User: The target is a bacterial phage tail protein: MEAREREWRDAAVTAVLWLRERHRDEQDLQRSTTLTQDQFTELLTYLQQLRDWPQSEAFPAIEQRPVAPPWIAEQTQ
The starting nanobody, numbered sequentially along its chain, is: QVQLVESGGGLVQAGGSLRLSCAASGFSVSDQLMAWYRQAPGKEREWVAAISYSGGFTKYADSVKGRFTISRDNAKNTVYLQMNSLKPEDTAVYYCYVFAAEDYWGQGTQVTVSA

Predicted complex (target, then binder):
């Protein structure tokens, strides 16, 4: 259970971390960003929740997982 | 302190191969999610590959699937990126990354693929 839930966390990070790097690089290159500022704030919050998940008291309860912002599913990978 | 040091970059002709190494210190590569990213001049950093803490999964960007393999050697505390069938589009600085209590990045190693 704990090992499988840790694998889920690693997979969840892998799926979305690139969005953070893209946003930061777009800003550094002085380009229009793909995510809005509100979306970026939500992404950072989600990533922090994922980082902290294995040390959470709720870990490894699947029903207590950090919840991705709804708009993440719309991002093409 | 955590450090990631990449090596193995260089100049290679299209169709060639390179193996990148990422030597880690300050943590065990078997404890953390690790990844390779790359960045071409004037472009956003692009995710390339990831390996989970246990090695239970590896995952690849569509642009490199079937050509690149991420692996690790726990005894040497090192993560590798085997790059085969290289294309000019693979030209970039390649960065090793670890998702730990904080984000840690290596300094990067240049890969240049000539036509």
């Amino acid at each position: 259970m704990e090992a499988r839930e840790r694998e889920w966390r690693d997979a969840a990070v892998t799926a979305v971390l690139w969005l953070r790097e893209r946003h930061r690089d777009e800003q550094d290159l002085q380009r229009s960003t793909t995510l809005t500022q509100d979306q970026f704030t939500e992404l950072l919050t989600y990533l922090q929740q994922l980082r902290d998940w294995p040390q959470s008291e709720a870990f490894p309860a699947i029903e207590q997982r950090p919840v991705a912002p709804p708009w993440i599913a719309e991002q093409t990978q | 302190q955590v450090q990631l040091v990449e090596s193995g970059g260089g100049l290679v002709q299209a169709g060639g191969s390179l193996r990148l190494s990422c030597a880690a210190s300050g943590f065990s590569v078997s404890d953390q999610l690790m990844a390779w990213y790359r960045q071409a001049p004037g472009k956003e950093r692009e995710w390339v590959a990831a390996i989970s803490y246990s090695g239970g999964f590896t995952k690849y960007a569509d642009s490199v699937k079937g050509r690149f393999t991420i692996s690790r050697d726990n005894a040497k505390n090192t993560v590798y990126l085997q790059m085969n069938s290289l294309k000019p589009e693979d030209t970039a600085v390649y960065y090793c990354y670890v998702f730990a209590a904080e984000d840690y990045w290596g300094q990067g190693t240049q890969v240049t693929v000539s036509a």

Model: All structures and effects here come from computation, not from experiment.

User: In the first trial, is the nanobody with Gln32→Tyr and Phe99→Ala predicted to bind more weakly or more strongly than the starting design, our reference?

Model: Much more weakly, the prediction says. Gln32 in CDR1 only grazes the target's Arg6, whereas Phe99 in CDR3 lies against its Arg9, Val13 and Arg51. The variant has no reliable placement. Losing the ring is a plausible cause, though the replacements come together.

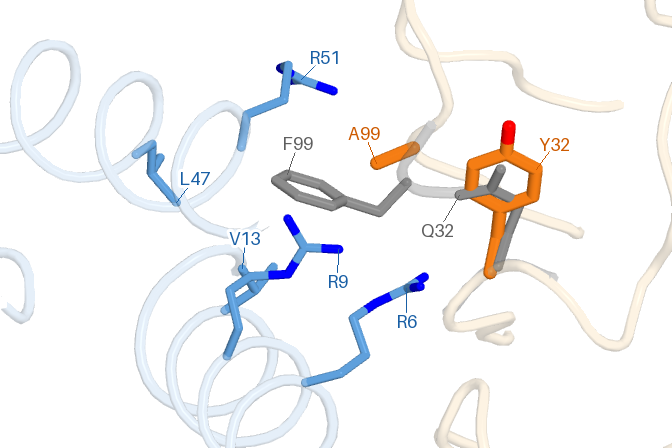
Phe99→Ala and Gln32→Tyr, overlaid on the reference pose near target Arg6, Val13 and Arg51, with old side chains gray, new ones orange and target residues blue. Each close-up shows one of several predicted models, with close polar atoms joined by dashes; the text goes by what most predictions agree on, which may be fewer bonds.

User: Would Ser54→Gly with Ala100→Asp strengthen the modelled grip?

Model: No, the predicted grip weakens greatly. Ser54 in CDR2 loses its hydrogen bond to the target's Glu7, and the binder's Ser52 and Tyr53 also let go of that residue. Asp100 trades a backbone hydrogen bond to target Arg51 for salt bridges with Arg6 and Arg9, but sits near the like-charged Asp10. The new bridges apparently cannot compensate.

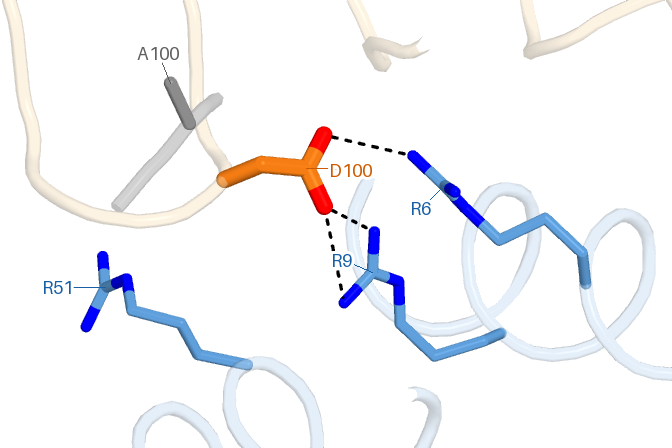
Ala100→Asp with target Arg6, Arg9 and Arg51.

User: Is predicted binding increased, decreased or unchanged by Gln32→Tyr with Tyr53→Ser?

Model: Decreased, as modelled. Tyr53 in CDR2 rests against target Arg6 and Glu7, with a backbone hydrogen bond to Asp10. Serine keeps that bond and adds another to Asp10, but gives up the ring's packing. Tyr32 finds no lasting partner, and the binder's Asp31 loses its backbone bond to Arg6.

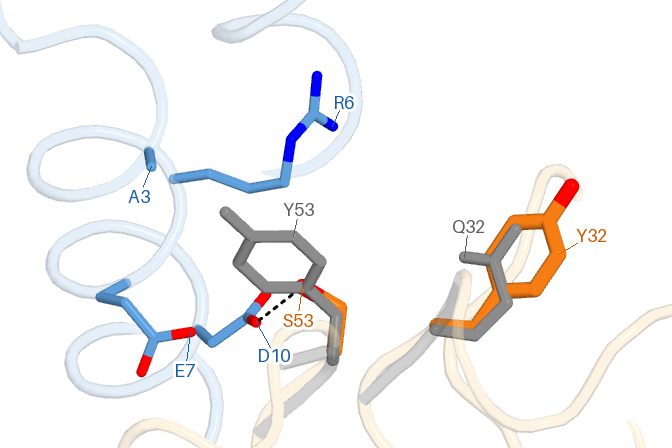
Tyr53→Ser and Gln32→Tyr with target Arg6, Glu7 and Asp10.

User: Is Gly56→Ser with Tyr97→His expected to make a better binder than the reference?

Model: Yes, a better one by prediction, and it becomes the reference. Gly56 hardly reaches the target's Glu7; serine hydrogen-bonds to it, joining the binder's Ser52 and Ser54 around the carboxylate. In CDR3, His97 only brushes target Leu17, which Tyr97 leaned on, and Phe99 picks up that contact. Either replacement could carry the gain.

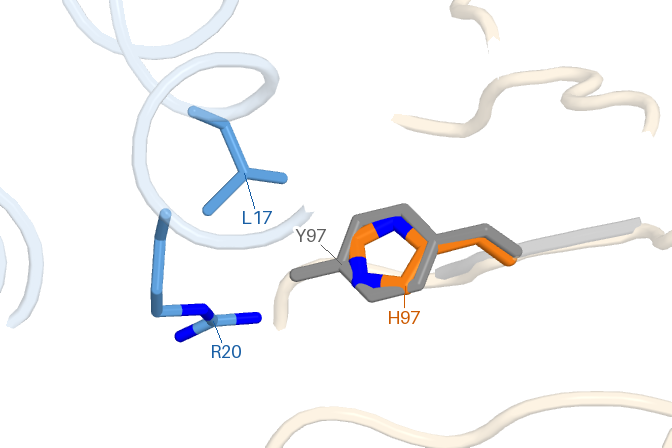
Tyr97→His with target Leu17 and Arg20.

User: Estimate whether Ser52→Met with Phe57→Val improves, impairs or maintains binding.

Model: It likely impairs binding, by prediction. Met52 lies against target Asp10 and Ala11 but cannot supply serine's hydrogen bond to Glu7. The smaller Val57 gives up phenylalanine's contacts with target Ala11 and Thr14. Farther away, the binder's framework loses contacts with target Glu21 and Arg31.

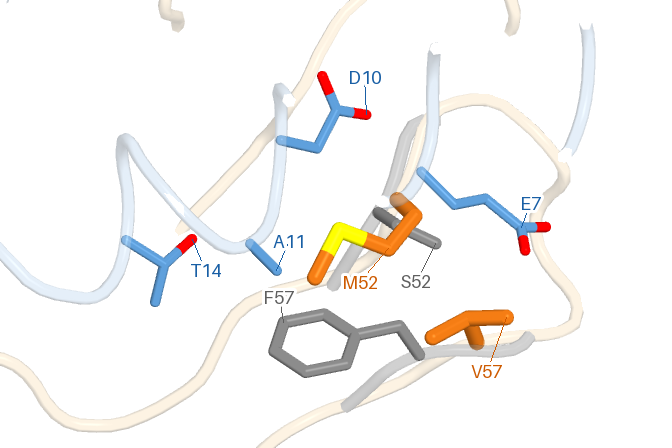
Ser52→Met and Phe57→Val with target Glu7, Asp10, Ala11 and Thr14.

User: Is the variant with Asp31→Leu and Tyr53→Lys predicted to bind more weakly or more strongly?

Model: Far more weakly, as computed, with no dependable bound arrangement. In the reference, both residues touch the target's Arg6, Asp31 through its backbone and Tyr53 by packing. Lysine might suit the nearby acids, but it could also bring positive charge beside that arginine just as the aspartate disappears.

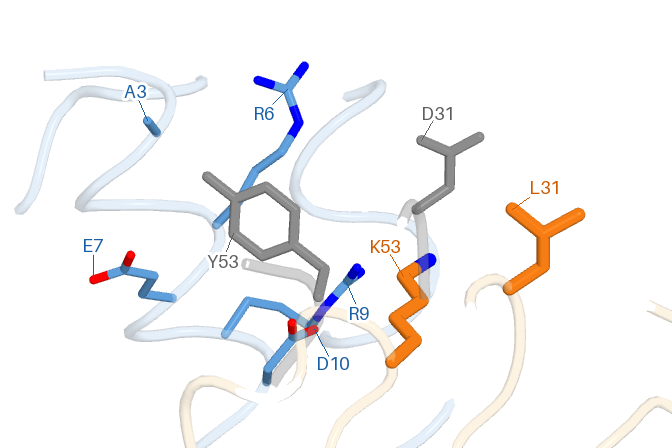
Tyr53→Lys and Asp31→Leu with target Arg6, Glu7 and Asp10.

User: Would Asp31→Gly with Ala100→Leu tighten the predicted hold?

Model: No, the computed hold is far weaker, and the binder has no clear position. The original residues hydrogen-bond through their backbones, Asp31 to target Arg6 and Ala100 to target Arg51. Such bonds depend on loop shape, which a flexible glycine or a bulkier leucine could disturb.

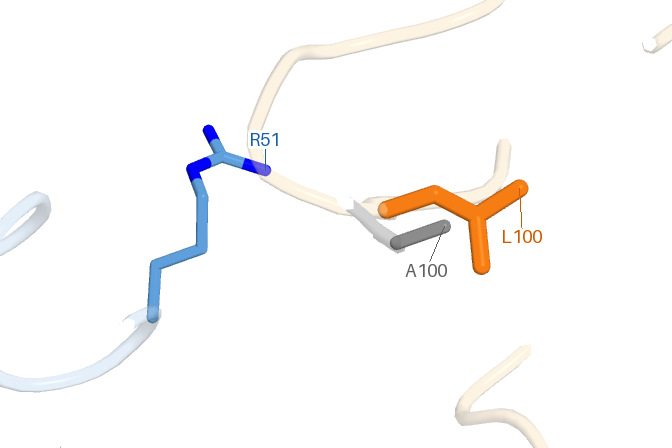
Ala100→Leu overlaid on the reference pose beside target Arg51.

User: How would you classify the effect of Ser54→Ala with Phe57→Trp?

Model: Predicted binding is essentially unchanged, so the reference stays. Ala54 cannot hydrogen-bond to the target's Glu7, but Trp57 now does, perhaps making up the loss. Its ring lies against target Asp10 and Ala11 instead of Ala11 and Thr14. The framework's Arg45 also loses its salt bridges to target Glu21 and Asp25.

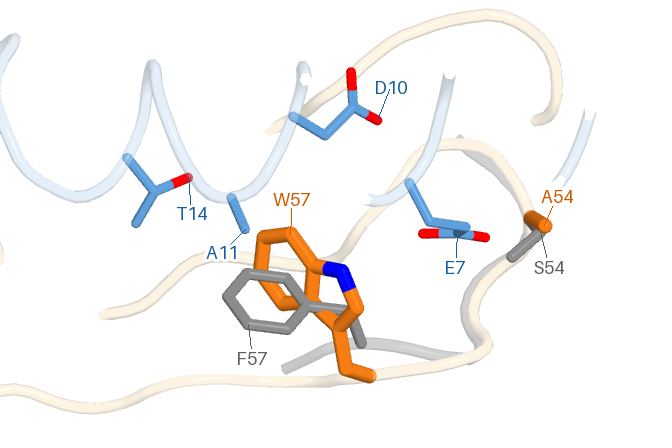
Phe57→Trp and Ser54→Ala with target Glu7, Asp10, Ala11 and Thr14.

User: Is the version with Leu33→Met and Tyr53→Trp predicted to be a better binder?

Model: No, it is expected to be poorer. Met33 in CDR1 keeps leucine's contacts with target Asp10 and Val13 and adds Thr14, which the binder's Phe57 releases. Trp53 retains target Arg6 and Asp10, reaches Ala3 and hydrogen-bonds to Glu7. These contacts do not explain the decline.

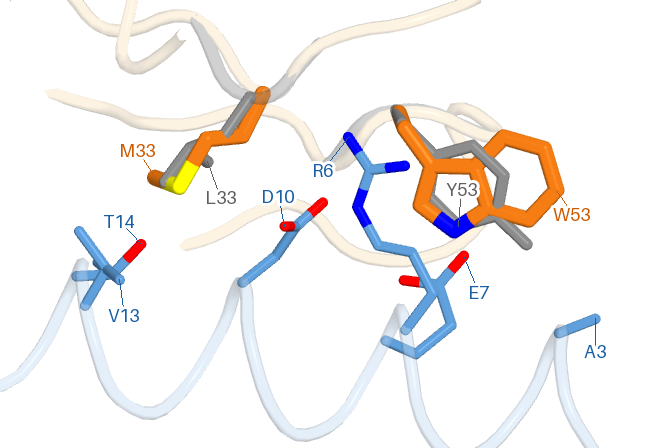
Tyr53→Trp and Leu33→Met with target Ala3, Arg6, Glu7, Val13 and Thr14.

User: Does Gln32→Asp with Phe99→Glu improve, impair or maintain computed binding?

Model: It is predicted to impair binding severely, leaving no trustworthy complex. Acids might seem suited to the target's Arg6, near Gln32, and its Arg9 and Arg51, near Phe99. But Phe99 also covers target Val13 and Leu17, and burying a carboxylate against those nonpolar side chains would probably be costly.

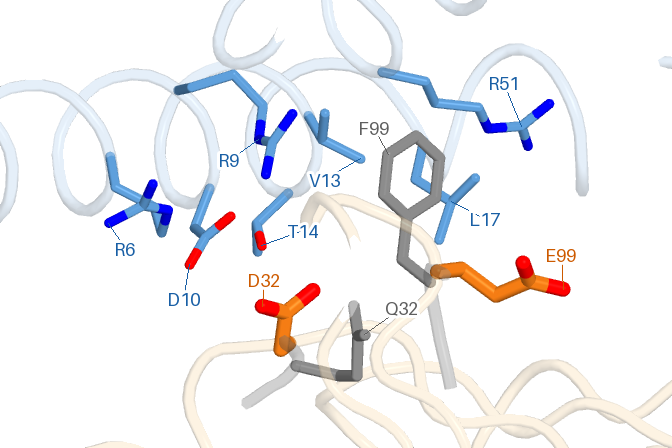
Phe99→Glu and Gln32→Asp with target Arg6, Arg9, Val13, Leu17 and Arg51.

User: Is Ser54→Thr with Phe99→Tyr expected to be weaker or stronger than the reference?

Model: Much weaker, in the prediction, which cannot place the binder with confidence. Both replacements are chemically modest. Threonine adds a methyl where Ser54 bonds to target Glu7, and tyrosine adds a hydroxyl to the ring covering target Val13 and Leu17. Either site may have little spare room.

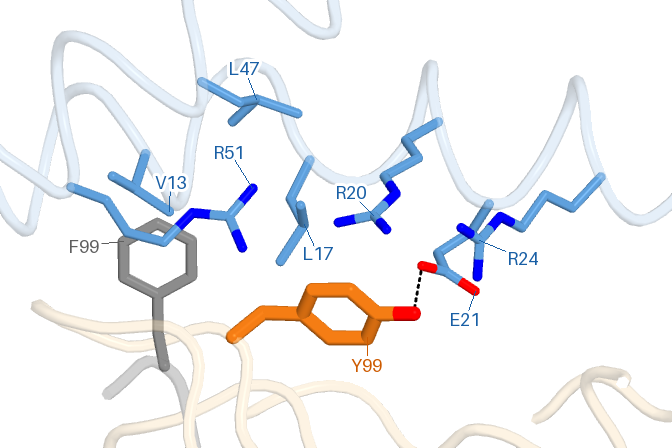
Phe99→Tyr with target Val13, Leu17 and Arg51.

User: Would Leu33→Asn with Tyr53→Asn strengthen the predicted grip?

Model: No, the modelled grip weakens sharply, and no convincing binding mode emerges. In the reference, Leu33 sits against target Asp10 and Val13, and Tyr53 against Arg6 and Glu7. Two small polar amides probably cannot replace that broad contact with the helix.

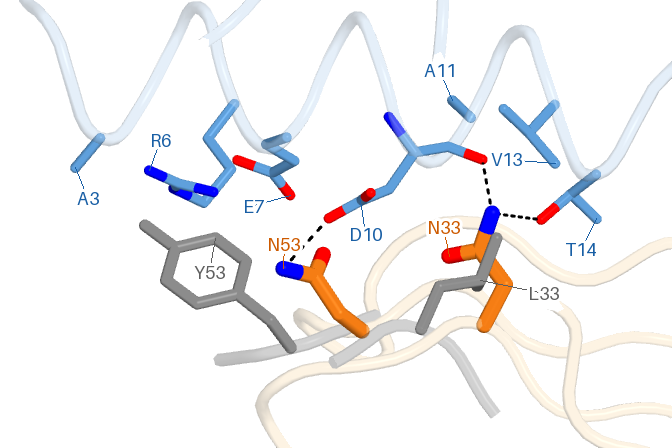
Leu33→Asn and Tyr53→Asn with target Arg6, Glu7, Asp10 and Val13.

User: Classify Ser56→Gly with Phe99→Tyr: is modelled binding increased, decreased or unchanged?

Model: Greatly decreased, by prediction, with the binder's placement uncertain. Glycine removes the hydroxyl that bonds to target Glu7, but the starting design docks with Gly56. Suspicion therefore falls on Tyr99 at the target's Val13 and Leu17, since it now features in two large declines, though never alone.

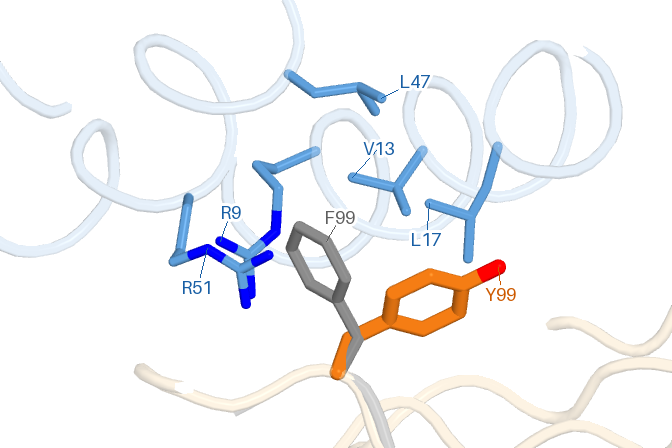
Phe99→Tyr overlaid on the reference pose near target Arg9, Val13, Leu17 and Arg51.

User: Is Ser56→His with Ala101→Glu expected to give a better binder?

Model: No, the two designs are predicted to be on par, and the reference stays. His56 only skims target Glu7, so serine's hydrogen bond there seems dispensable. Glu101 in CDR3, like alanine, scarcely reaches target Arg51 and forms no salt bridge. The binder's Arg45 loses its bridge to target Asp25.

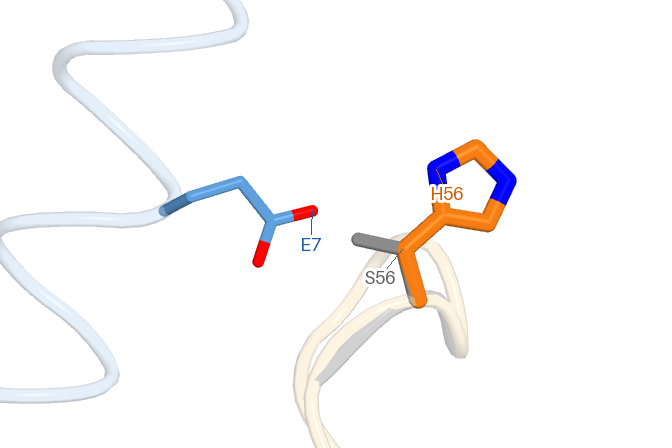
Ser56→His beside target Glu7.

User: What is your estimate for Ser52→Arg with Tyr53→His?

Model: It is expected to impair binding heavily, and no credible docking results. Ser52 tucks against target Asp10 while bonding to Glu7. Arginine complements their charge but may be too long for that space, while histidine offers less surface than Tyr53 to target Arg6 and Glu7.

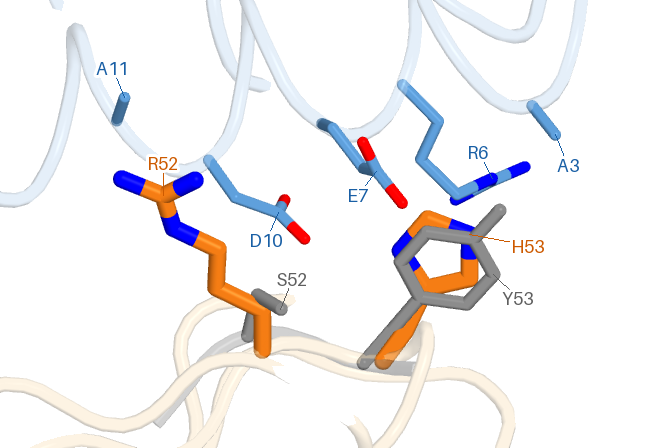
Tyr53→His and Ser52→Arg with target Arg6, Glu7 and Asp10.

User: Is the variant with Ser56→Asp and Asp103→Arg predicted to bind more weakly or more strongly?

Model: Far more weakly, as modelled; the complex is no longer reliably defined. Asp103 in CDR3 forms salt bridges with target Arg20 and Arg51, so arginine would turn attraction into repulsion. Asp56 would also put an acid where serine bonds to target Glu7. Either mismatch could contribute.

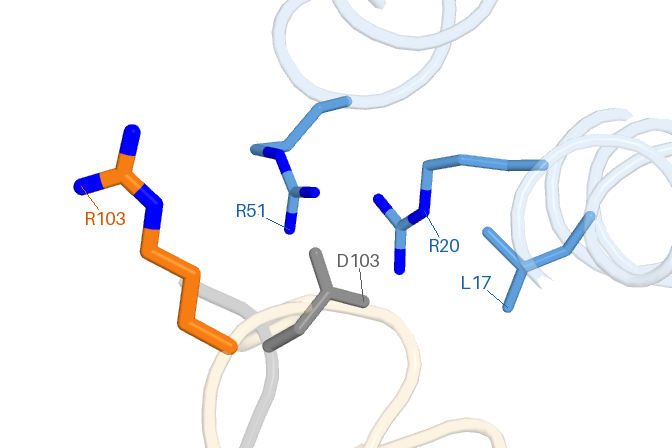
Asp103→Arg overlaid on the reference pose near target Leu17, Arg20 and Arg51.

User: Would Tyr53→Leu with Phe99→Trp firm up the computed hold?

Model: No, the predicted hold is much weaker, with no well-supported fit. Leucine removes the flat ring lying along target Arg6 and Glu7. Tryptophan stays aromatic but may be too large for phenylalanine's place among target Arg9, Val13, Leu17 and Arg51.

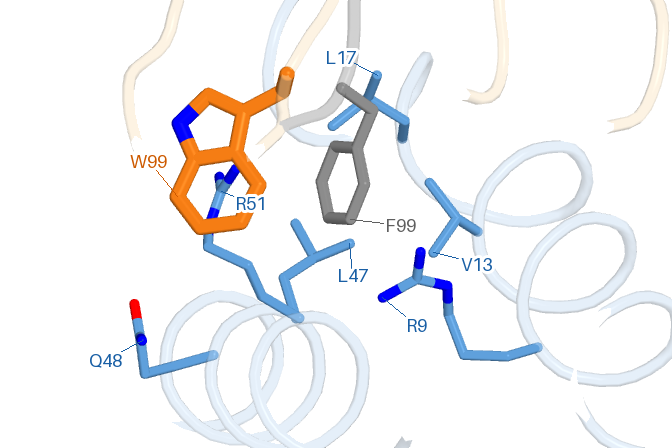
Phe99→Trp overlaid on the reference pose near target Arg9, Val13, Leu17 and Arg51.

User: Is predicted binding increased, decreased or unchanged by Phe57→Asp with Ala101→Gln?

Model: Increased, as computed, and this becomes the reference. Asp57 gives up phenylalanine's contacts with target Ala11 and Thr14 and sits near the like-charged Glu7, while the binder's Lys59 gains contact with Ala11. Gln101 still only brushes target Arg51. The contacts do not readily explain the gain, and neither replacement can be credited alone.

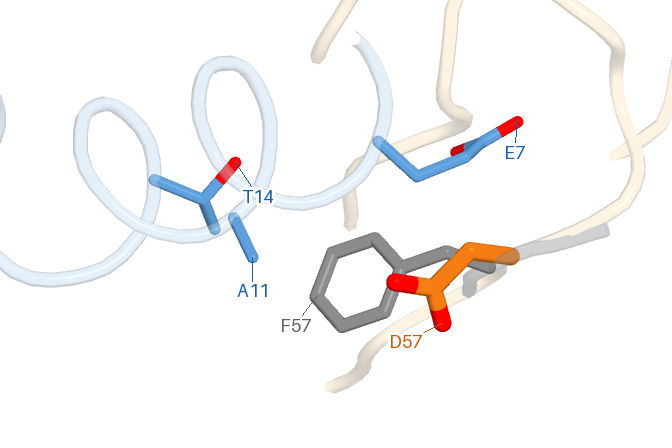
Phe57→Asp with target Glu7, Ala11 and Thr14.

User: Which design is best overall?

Model: That one, carrying Gly56→Ser, Phe57→Asp, Tyr97→His and Ala101→Gln. It has a confidently modelled interface and is predicted to bind better than the start.
Its sequence is: QVQLVESGGGLVQAGGSLRLSCAASGFSVSDQLMAWYRQAPGKEREWVAAISYSGSDTKYADSVKGRFTISRDNAKNTVYLQMNSLKPEDTAVYYCHVFAQEDYWGQGTQVTVSA

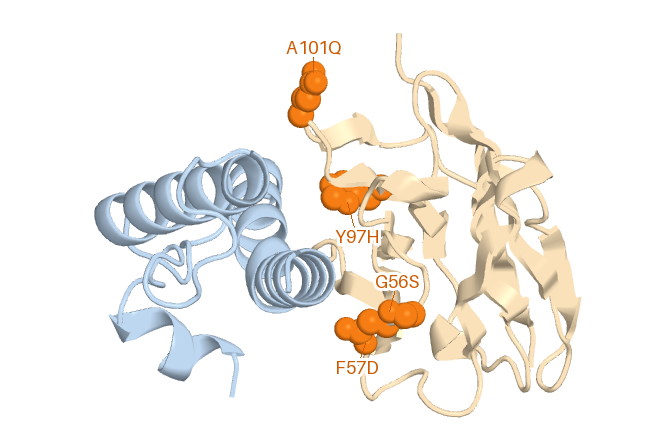
The whole final complex, with the target pale blue, the binder pale orange and side chains differing from the start as orange spheres.

User: What does this target want from a binder?

Model: The predictions favor Phe99 over the target's Val13 and Leu17, nonpolar Leu33 against Val13, and aromatic Tyr53 along Arg6 and Glu7. They favor small hydrogen-bond donors around target Glu7, especially Ser52, and acidic Asp103 between target Arg20 and Arg51. The binder's Asp31 and Ala100 supply backbone bonds. The framework, unchanged throughout, sets Trp47 against target Thr14, Tyr37 and Trp105 against Glu21, Arg45 by Glu21 and Asp25, and Glu44 by Arg31.

Binder positions 54, 56, 57, 97 and 101 tolerate some variation. The predictions argue against replacing Tyr53 or Phe99, even with other aromatics, enlarging Ser52 or Ala100, and reversing the charge at 103. Since every trial pairs two replacements, these preferences for single positions remain inferences.